A binder at this site has to cover a hydrophobic surface of methionine, tryptophan, proline and branched side chains while also satisfying exposed backbone groups, histidines and an arginine. The target is a VOC domain-containing protein from the Parcubacteria group, and the starting design is a 70-residue minibinder.

Target sequence: MIAHVSIHVLNYEKSKDFYTKALAPLGYEVVMDMSQHKVTGFGVKGMPDFWIIERKENSGGEHAAILVGDKSMVDKFYKAALEAGGKDNGAPGIREEYSPDYYAAFIFDLDGNNIEAVCFK

Starting binder sequence: DDNDDYRFFPVYDKDGNIILIGVLVFDGDYVDTLYYIRLEGPTEKEIKKAKKELRKVAKKTVKEIKKRNQ

Here is the predicted structure of the unmutated complex.
């Protein structure tokens, strides 16, 4: 039951701002702010489950997926992430190659990490 | 239990109950990664068990970091 879901970012302050905006439609907020270590945990209802860590040499290319409640949340995540400065990596839609009911959107964060919101019908 | 290579941290709910125990793993002065376990109303025994499991993965990661830095 050990979780290891964290994203390495090049600029802690810029990425904290990006994720605050991008994750807001999913009900996420900053839950743990360990700015002295350049670490922030985002979560819903006080439970952090999405973490960013500043790492100058090893940032980018990571993938995280967030399970959300419905298609509207997937759509809102995609729009908010793009508006916050992310880049398109797959517009909201069914991904039949994964499963018949897999509805997801993908974006790149400021450092090229692949962030996905997904729901099942 | 804490040292220069890793540090435990708790997360509390608004009533002061532990809901998560995590471990930061360091590479010098900065955090390389972290691991965590969700807990709901844990006993002291459950907290101790969670720390033991987290320490195992933290120590493995520390070895990987030191090897990478050679």
């Amino acid at each position: 039951m050990i979780a290891h879901v964290s994203i390495h970012v090049l600029n802690y302050e810029k990425s904290k701002d990006f994720y605050t905006k991008a994750l807001a439609p999913l009900g996420y907020e900053v839950v743990m702010d360990m700015s002295q270590h350049k670490v922030t945990g985002f979560g819903v209802k006080g439970m952090p489950d999405f973490w960013i860590i500043e790492r100058k040499e090893n940032s980018g290319g990571e993938h995280a997926a967030i399970l959300v409640g419905d298609k509207s949340m997937v759509d809102k995540f995609y729009k908010a992430a793009l508006e916050a400065g992310g880049k398109d990596n797959g517009a909201p839609g069914i991904r039949e190659e994964y499963s018949p009911d897999y509805y997801a959107a993908f974006i790149f964060d400021l450092d090229g990490n692949n962030i996905e919101a997904v729901c099942f019908k | 239990d804490d040292n220069d290579d890793y540090r435990f941290f708790p997360v509390y709910d608004k009533d002061g109950n532990i809901i998560l125990i995590g471990v930061l793993v360091f590479d010098g002065d900065y955090v390389d990664t972290l691991y965590y376990i969700r807990l709901e109303g844990p006993t002291e025994k459950e907290i101790k068990k969670a720390k033991k499991e987290l320490r195992k993965v933290a120590k493995k990661t520390v070895k990987e970091i030191k090897k990478r830095n050679q």

All structures and binding changes here are computed, not measured in the lab. The binder's first two strands cover target M32, M34, H37, M47, P48 and W51. Its third strand runs along the target's N-terminal segment, and its helix reaches target I2. Each variant is made from the baseline, meaning the best design so far, and compared with it.

## Variant 1: L54→F

L54, in the binder's helix, rests against target I2. Applied to the baseline, L54→F is predicted to disfavor binding. The complex cannot be placed reliably, so its new contacts are unknown. The ring may be too bulky for the space that leucine fills.

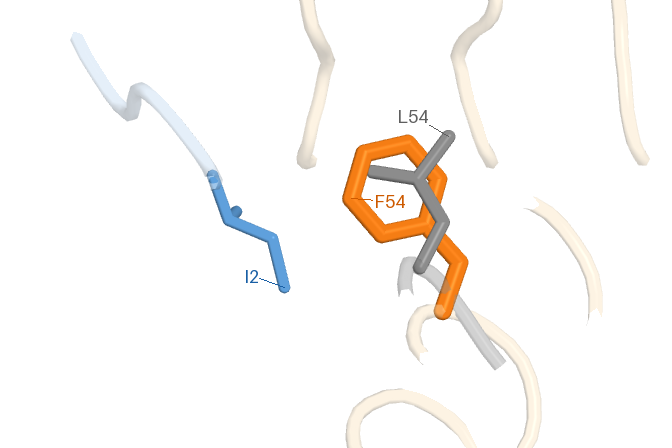
Binder L54→F beside target I2, with the old side chain gray, the new one orange and the target blue. In every panel, a dashed line is a polar contact in that particular model; only those that persist from model to model count as bonds in the text.

## Variant 2: Y30→M

Y30, in binder strand 3, has no persistent target contact. For Y30→M, the predicted effect on binding is negligible. Methionine reaches target K38, but this added contact apparently contributes little, and the baseline keeps tyrosine.

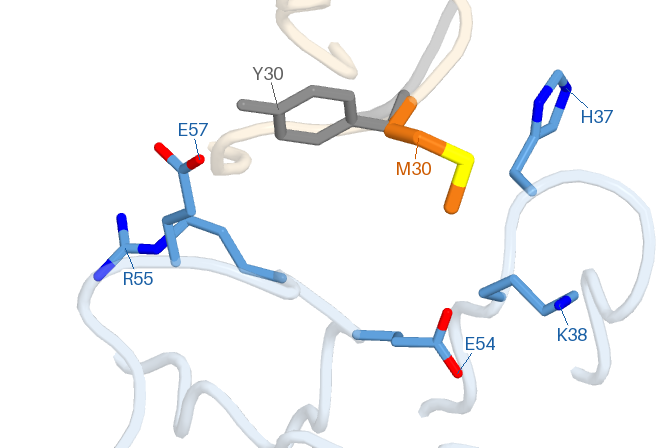
Binder Y30→M with target H37, K38, E54, R55 and E57.

## Variant 3: L20→M

L20, in strand 2, lies against target P48. L20→M in the binder is expected to leave affinity intact. Methionine keeps that contact, and binder R7 gains a hydrogen bond to target H37. A flexible chain of similar size seems an adequate substitute, but leucine stays.

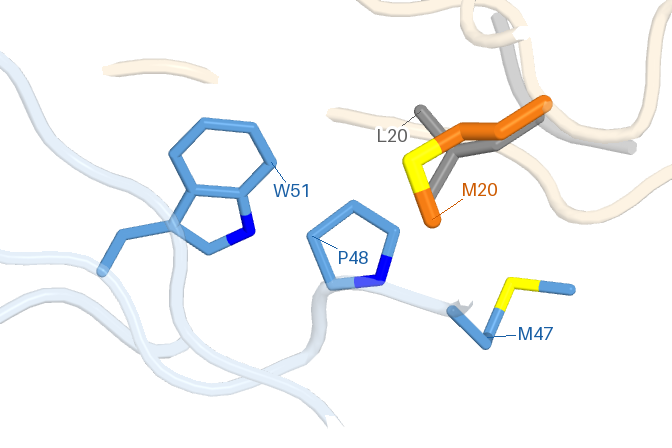
Binder L20→M with target M47, P48 and W51.

## Variant 4: F9→I, Y35→A and I37→V

F9, in binder strand 1, covers target M34 and W51. In strand 3, binder Y35 meets target I2 and H4, and binder I37 also meets I2. Together, F9→I, Y35→A and I37→V are predicted to disfavor binding strongly. No dependable arrangement of the complex emerges. Each mutation shrinks an interface side chain, so lost hydrophobic burial is a plausible cause, though none can be singled out.

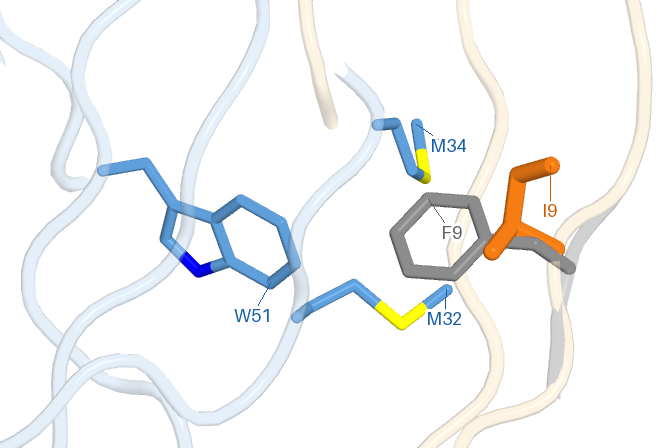
Binder F9→I with target M32, M34 and W51.

## Variant 5: D32→E

D32, in binder strand 3, forms a salt bridge with target R55 and a backbone hydrogen bond to target H8. D32→E has essentially no effect on modelled binding. Both interactions survive, suggesting that either length of acidic side chain serves. Aspartate remains.

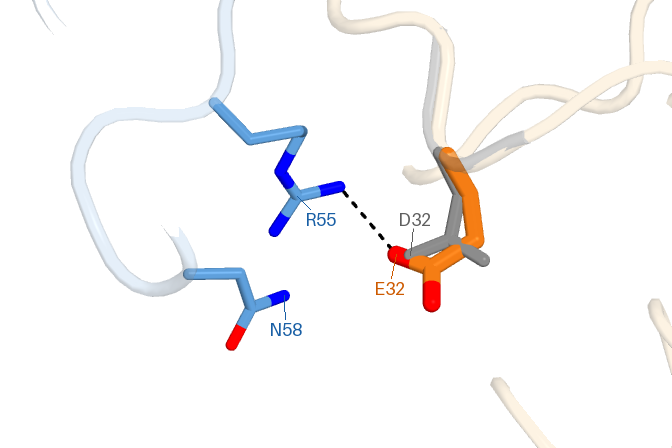
Binder D32→E with target R55 and N58.

## Variant 6: Y36→T

Binder Y36, in strand 3, pairs its backbone with that of target A3 and packs against target A3 and W51. Y36→T is expected to raise affinity, and it enters the baseline.

Threonine retains the backbone pairing and the W51 contact, and its side chain now hydrogen-bonds to the A3 backbone. Packing against A3 is lost, as is that of binder T33 on target H4 and binder L54 on target I2. The likely advantage is a hydroxyl held close to the strand, where it can satisfy a target backbone group. Threonine's β-branching also suits a strand.

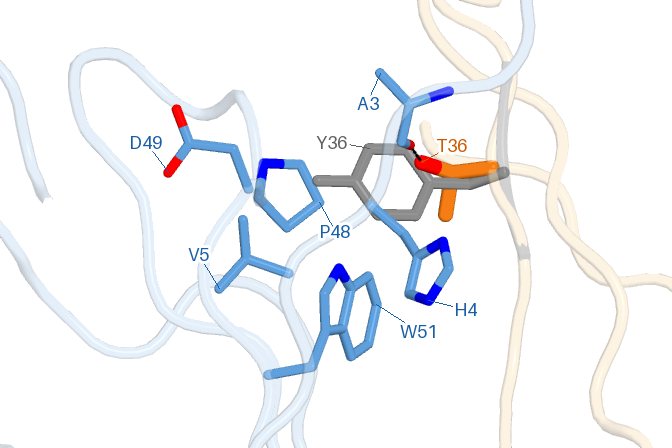
Binder Y36→T with target A3, H4, V5, P48, D49 and W51.

## Variant 7: R7→H

R7, in binder strand 1, only grazes target H37. Applied to the baseline, R7→H is computed to be binding-neutral, and it is not kept. Histidine finds no stable partner. Elsewhere, binder L34 and T36 gain contacts with target H4, binder Y35 leaves target I2 and H4, and T36 loses its backbone pairing with target A3. These shifts may offset one another.

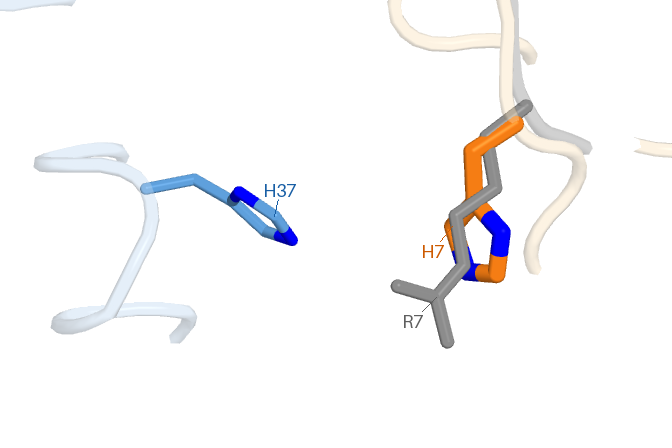
Binder R7→H with target H37.

## Variant 8: Y30→E

In the current baseline, binder Y30 brushes target R55 from strand 3. The prediction for Y30→E is favorable, and the mutation is carried forward.

Glutamate lies against target R55 and K56, forming a salt bridge with the former and a hydrogen bond to the backbone of the latter. Since methionine here made no difference on the earlier baseline, the gain probably comes from placing a carboxylate by this basic patch, more than from removing the ring.

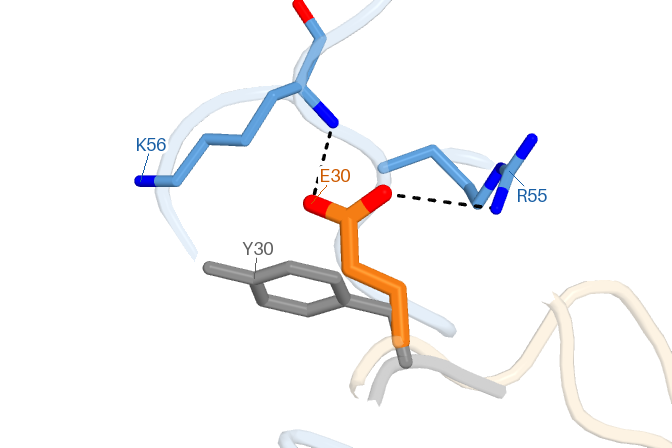
Binder Y30→E with target R55 and K56.

## Variant 9: D4→E

D4 sits in a binder loop with no lasting target contact. D4→E is expected to leave affinity unchanged. Glutamate preserves the charge and likewise finds no partner, so the baseline stands.

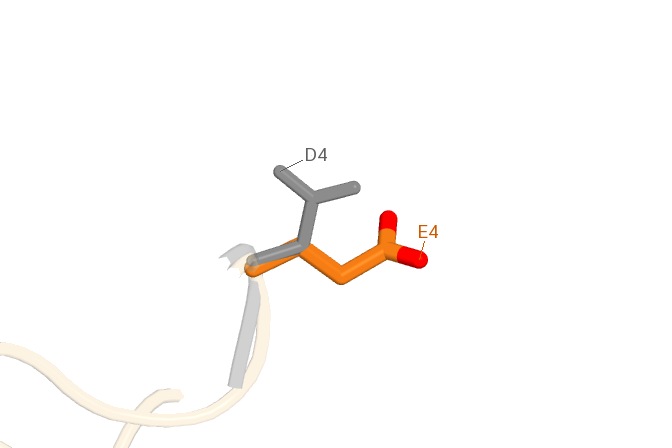
Binder D4→E, with no target residue close enough to draw.

## Variant 10: V11→F

V11, in binder strand 1, fits against target M32 and P48. Applied to the baseline, V11→F strongly disfavors predicted binding. Phenylalanine keeps both partners and adds target V31, while binder F9 gains target M32. A longer contact list need not mean a better fit: the ring probably crowds a space suited to valine.

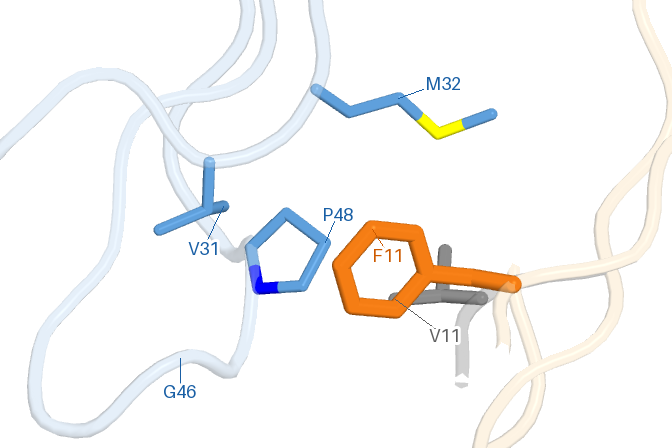
Binder V11→F with target V31, M32, G46 and P48.

## Variant 11: R38→P

R38, in binder strand 3, leans on target M47, and its initial salt bridge with target D49 is absent from this baseline. For R38→P, the prediction is no appreciable effect. Proline gives up M47 and only skims target M1, which suggests that arginine's packing here matters little. The mutation is not adopted.

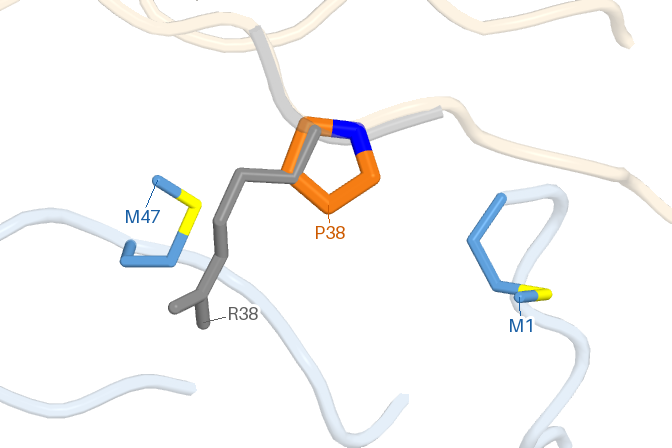
Binder R38→P with target M1 and M47.

## Variant 12: L34→I

Binder L34, in strand 3, contacts target W51 and I53 and makes a backbone hydrogen bond to target H4. L34→I is expected to lower affinity. Isoleucine preserves these interactions and adds target V39. Binder F9 gains target M32, and binder D27 comes close to the like-charged target E57. That repulsion, or a poorer fit of the β-branched isomer, may outweigh the extra packing.

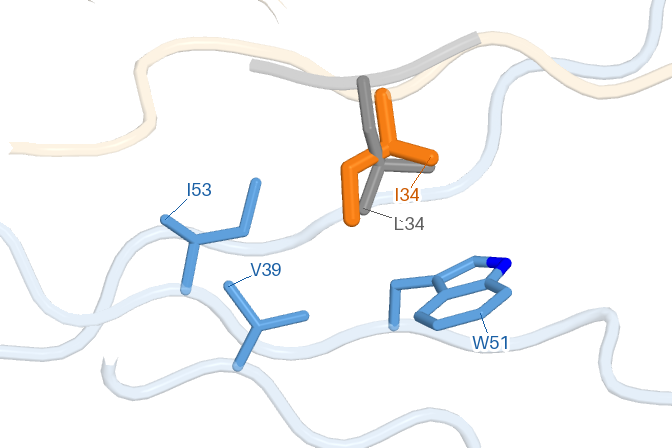
Binder L34→I with target V39, W51 and I53.

## Variant 13: L20→F

L20, in binder strand 2, now touches both target M47 and P48. On this baseline, L20→F is predicted to disfavor binding sharply. The ring keeps P48 but exchanges M47 for target W51. Given the earlier tolerance of methionine, the likely problem is the bulk and rigidity of an aromatic side chain.

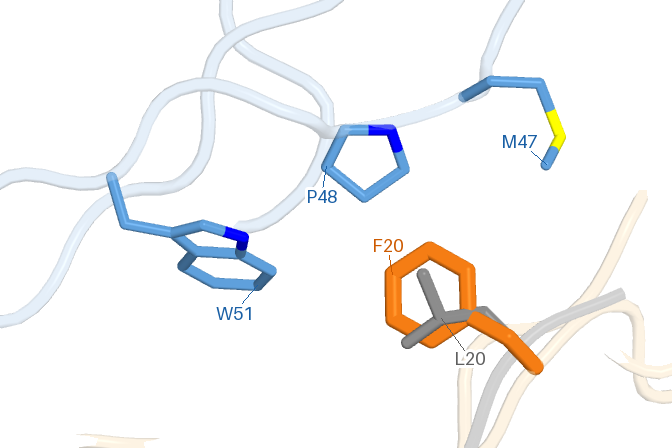
Binder L20→F with target M47, P48 and W51.

## Variant 14: D4→E, R7→Q and R38→E

Binder loop residue D4 has no regular partner, binder R7 in strand 1 now hydrogen-bonds to target H37, and binder R38 in strand 3 rests on target M47. The computed effect of D4→E, R7→Q and R38→E together is favorable, and all three join the baseline.

Binder Q7 and E38 keep their predecessors' contacts, and E4 remains unengaged, so contacts do not explain the gain. The binder's more negative charge could contribute. D4→E alone was neutral, which hints at the arginine replacements, but neither is tested by itself.

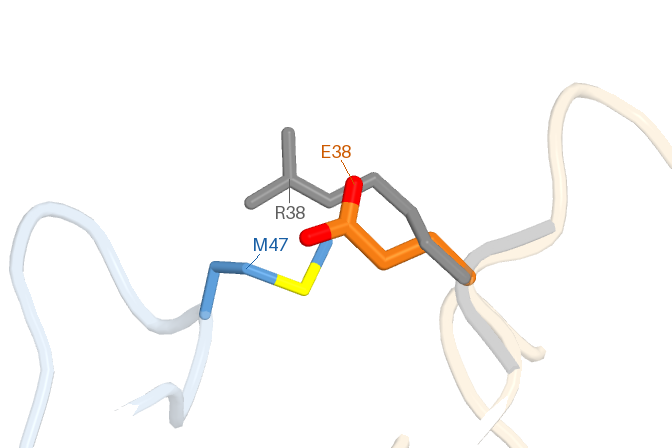
Binder R38→E with target M47.

## Variant 15: P10→L, D32→E and E38→I

P10, in binder strand 1, lightly touches target M32. In strand 3, binder D32 engages target H8 and R55, and binder E38 meets target M47. Combining P10→L, D32→E and E38→I is expected to lower affinity greatly.

The mutated positions keep their contacts. However, binder V31 loses target H37 and binder T33 loses its hydrogen bond to target H4, while binder T36 regains one to the backbone of target A3. D32→E was neutral on an earlier baseline, so the other mutations may be shifting the sheet, but the cause is not isolated.

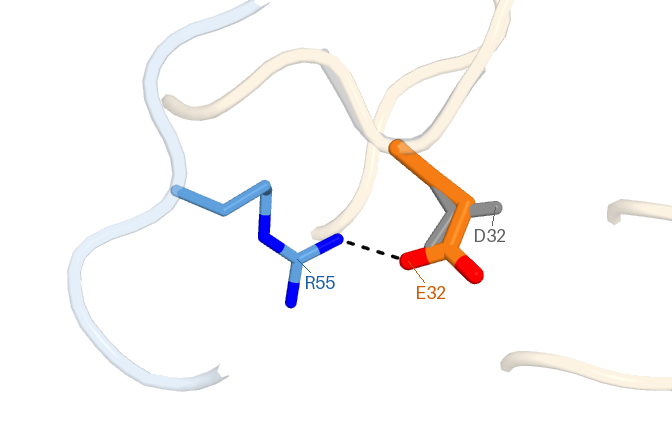
Binder D32→E with target R55.

## Variant 16: D15→N, G41→D and K59→R

Binder D15 and G41 lie in loops and K59 in the helix, all without sustained target contact. Applied together, D15→N, G41→D and K59→R are predicted to be binding-neutral. The replacements also stay off the interface, which probably explains the result, and none is kept.

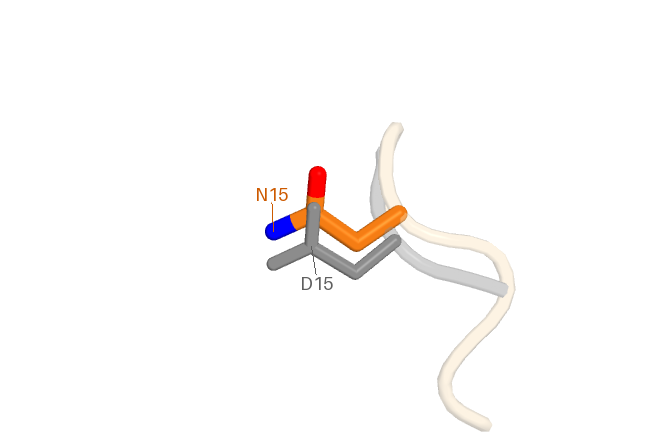
Binder D15→N, with no target residue near enough to show.

## Variant 17: K59→R

Here the binder's helical K59, which has no steady target partner, changes alone. K59→R has no appreciable effect on computed binding. Arginine conserves the charge and does not engage the target either, so lysine stays.

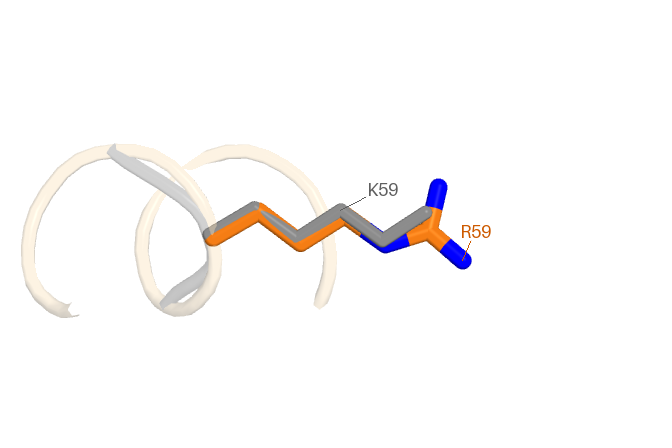
Binder K59→R, with no target residue within drawing range.

## Variant 18: E40→R, G41→D and E44→K

Binder E40 and G41 occupy a loop and E44 the helix, none in stable contact with the target. E40→R, G41→D and E44→K are expected to leave affinity intact. No lasting contacts appear, and the baseline is unchanged. Even charge reversals seem tolerated away from the interface.

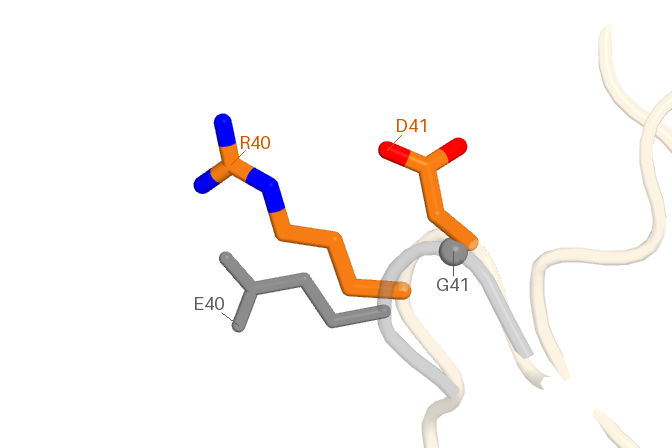
Binder E40→R and G41→D, with no target residue close enough to draw.

## What the target wants

The best design is variant 14, which carries D4→E, R7→Q, Y30→E, Y36→T and R38→E. Its predicted binding is far better than that of the starting design, and its interface is modelled with confidence.

Final binder sequence: DDNEDYQFFPVYDKDGNIILIGVLVFDGDEVDTLYTIELEGPTEKEIKKAKKELRKVAKKTVKEIKKRNQ

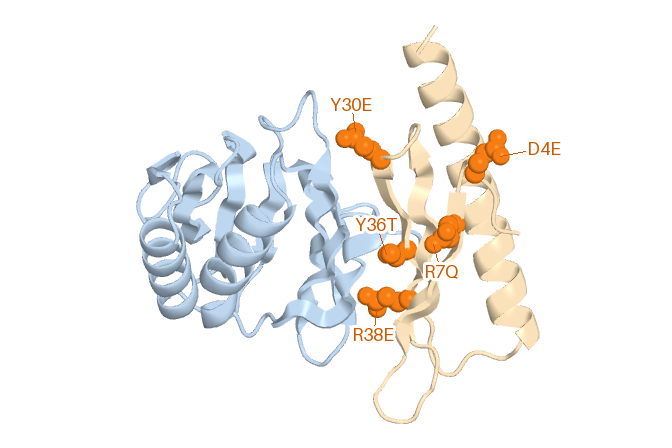
The final complex, with the target pale blue, the binder pale orange and side chains that differ from the start as orange spheres.

The predictions favor a hydrophobic center with closely matched shapes. Binder F9 covers target M34 and W51, a small valine at binder position 11 fits target M32 and P48, and leucine at binder position 34 meets target W51 and I53. Binder position 20 takes leucine or methionine against target P48. Binder Y35, I37, L54 and V57 gather around target I2. Binder I19, L24, F26 and V31 extend the packing, although their preferences are untested.

Around this center, the predictions favor well-placed polar groups. Threonine at binder position 36 suits the backbone pairing with target A3. Glutamate at binder position 30 joins binder D27 and D32 around target R55, with either acid acceptable at position 32. Binder Q7 and E38, facing target H37 and M47 respectively, are supported only as part of a combination.

The predictions argue against phenylalanine at binder positions 11, 20 and 54, isoleucine at 34, shrinking 9, 35 and 37 together, and combining P10→L with D32→E and E38→I. The loop and helix mutations tried outside the interface offer little by themselves. A binder is expected to do best by preserving the hydrophobic fit and complementing the target's exposed backbone and basic patch.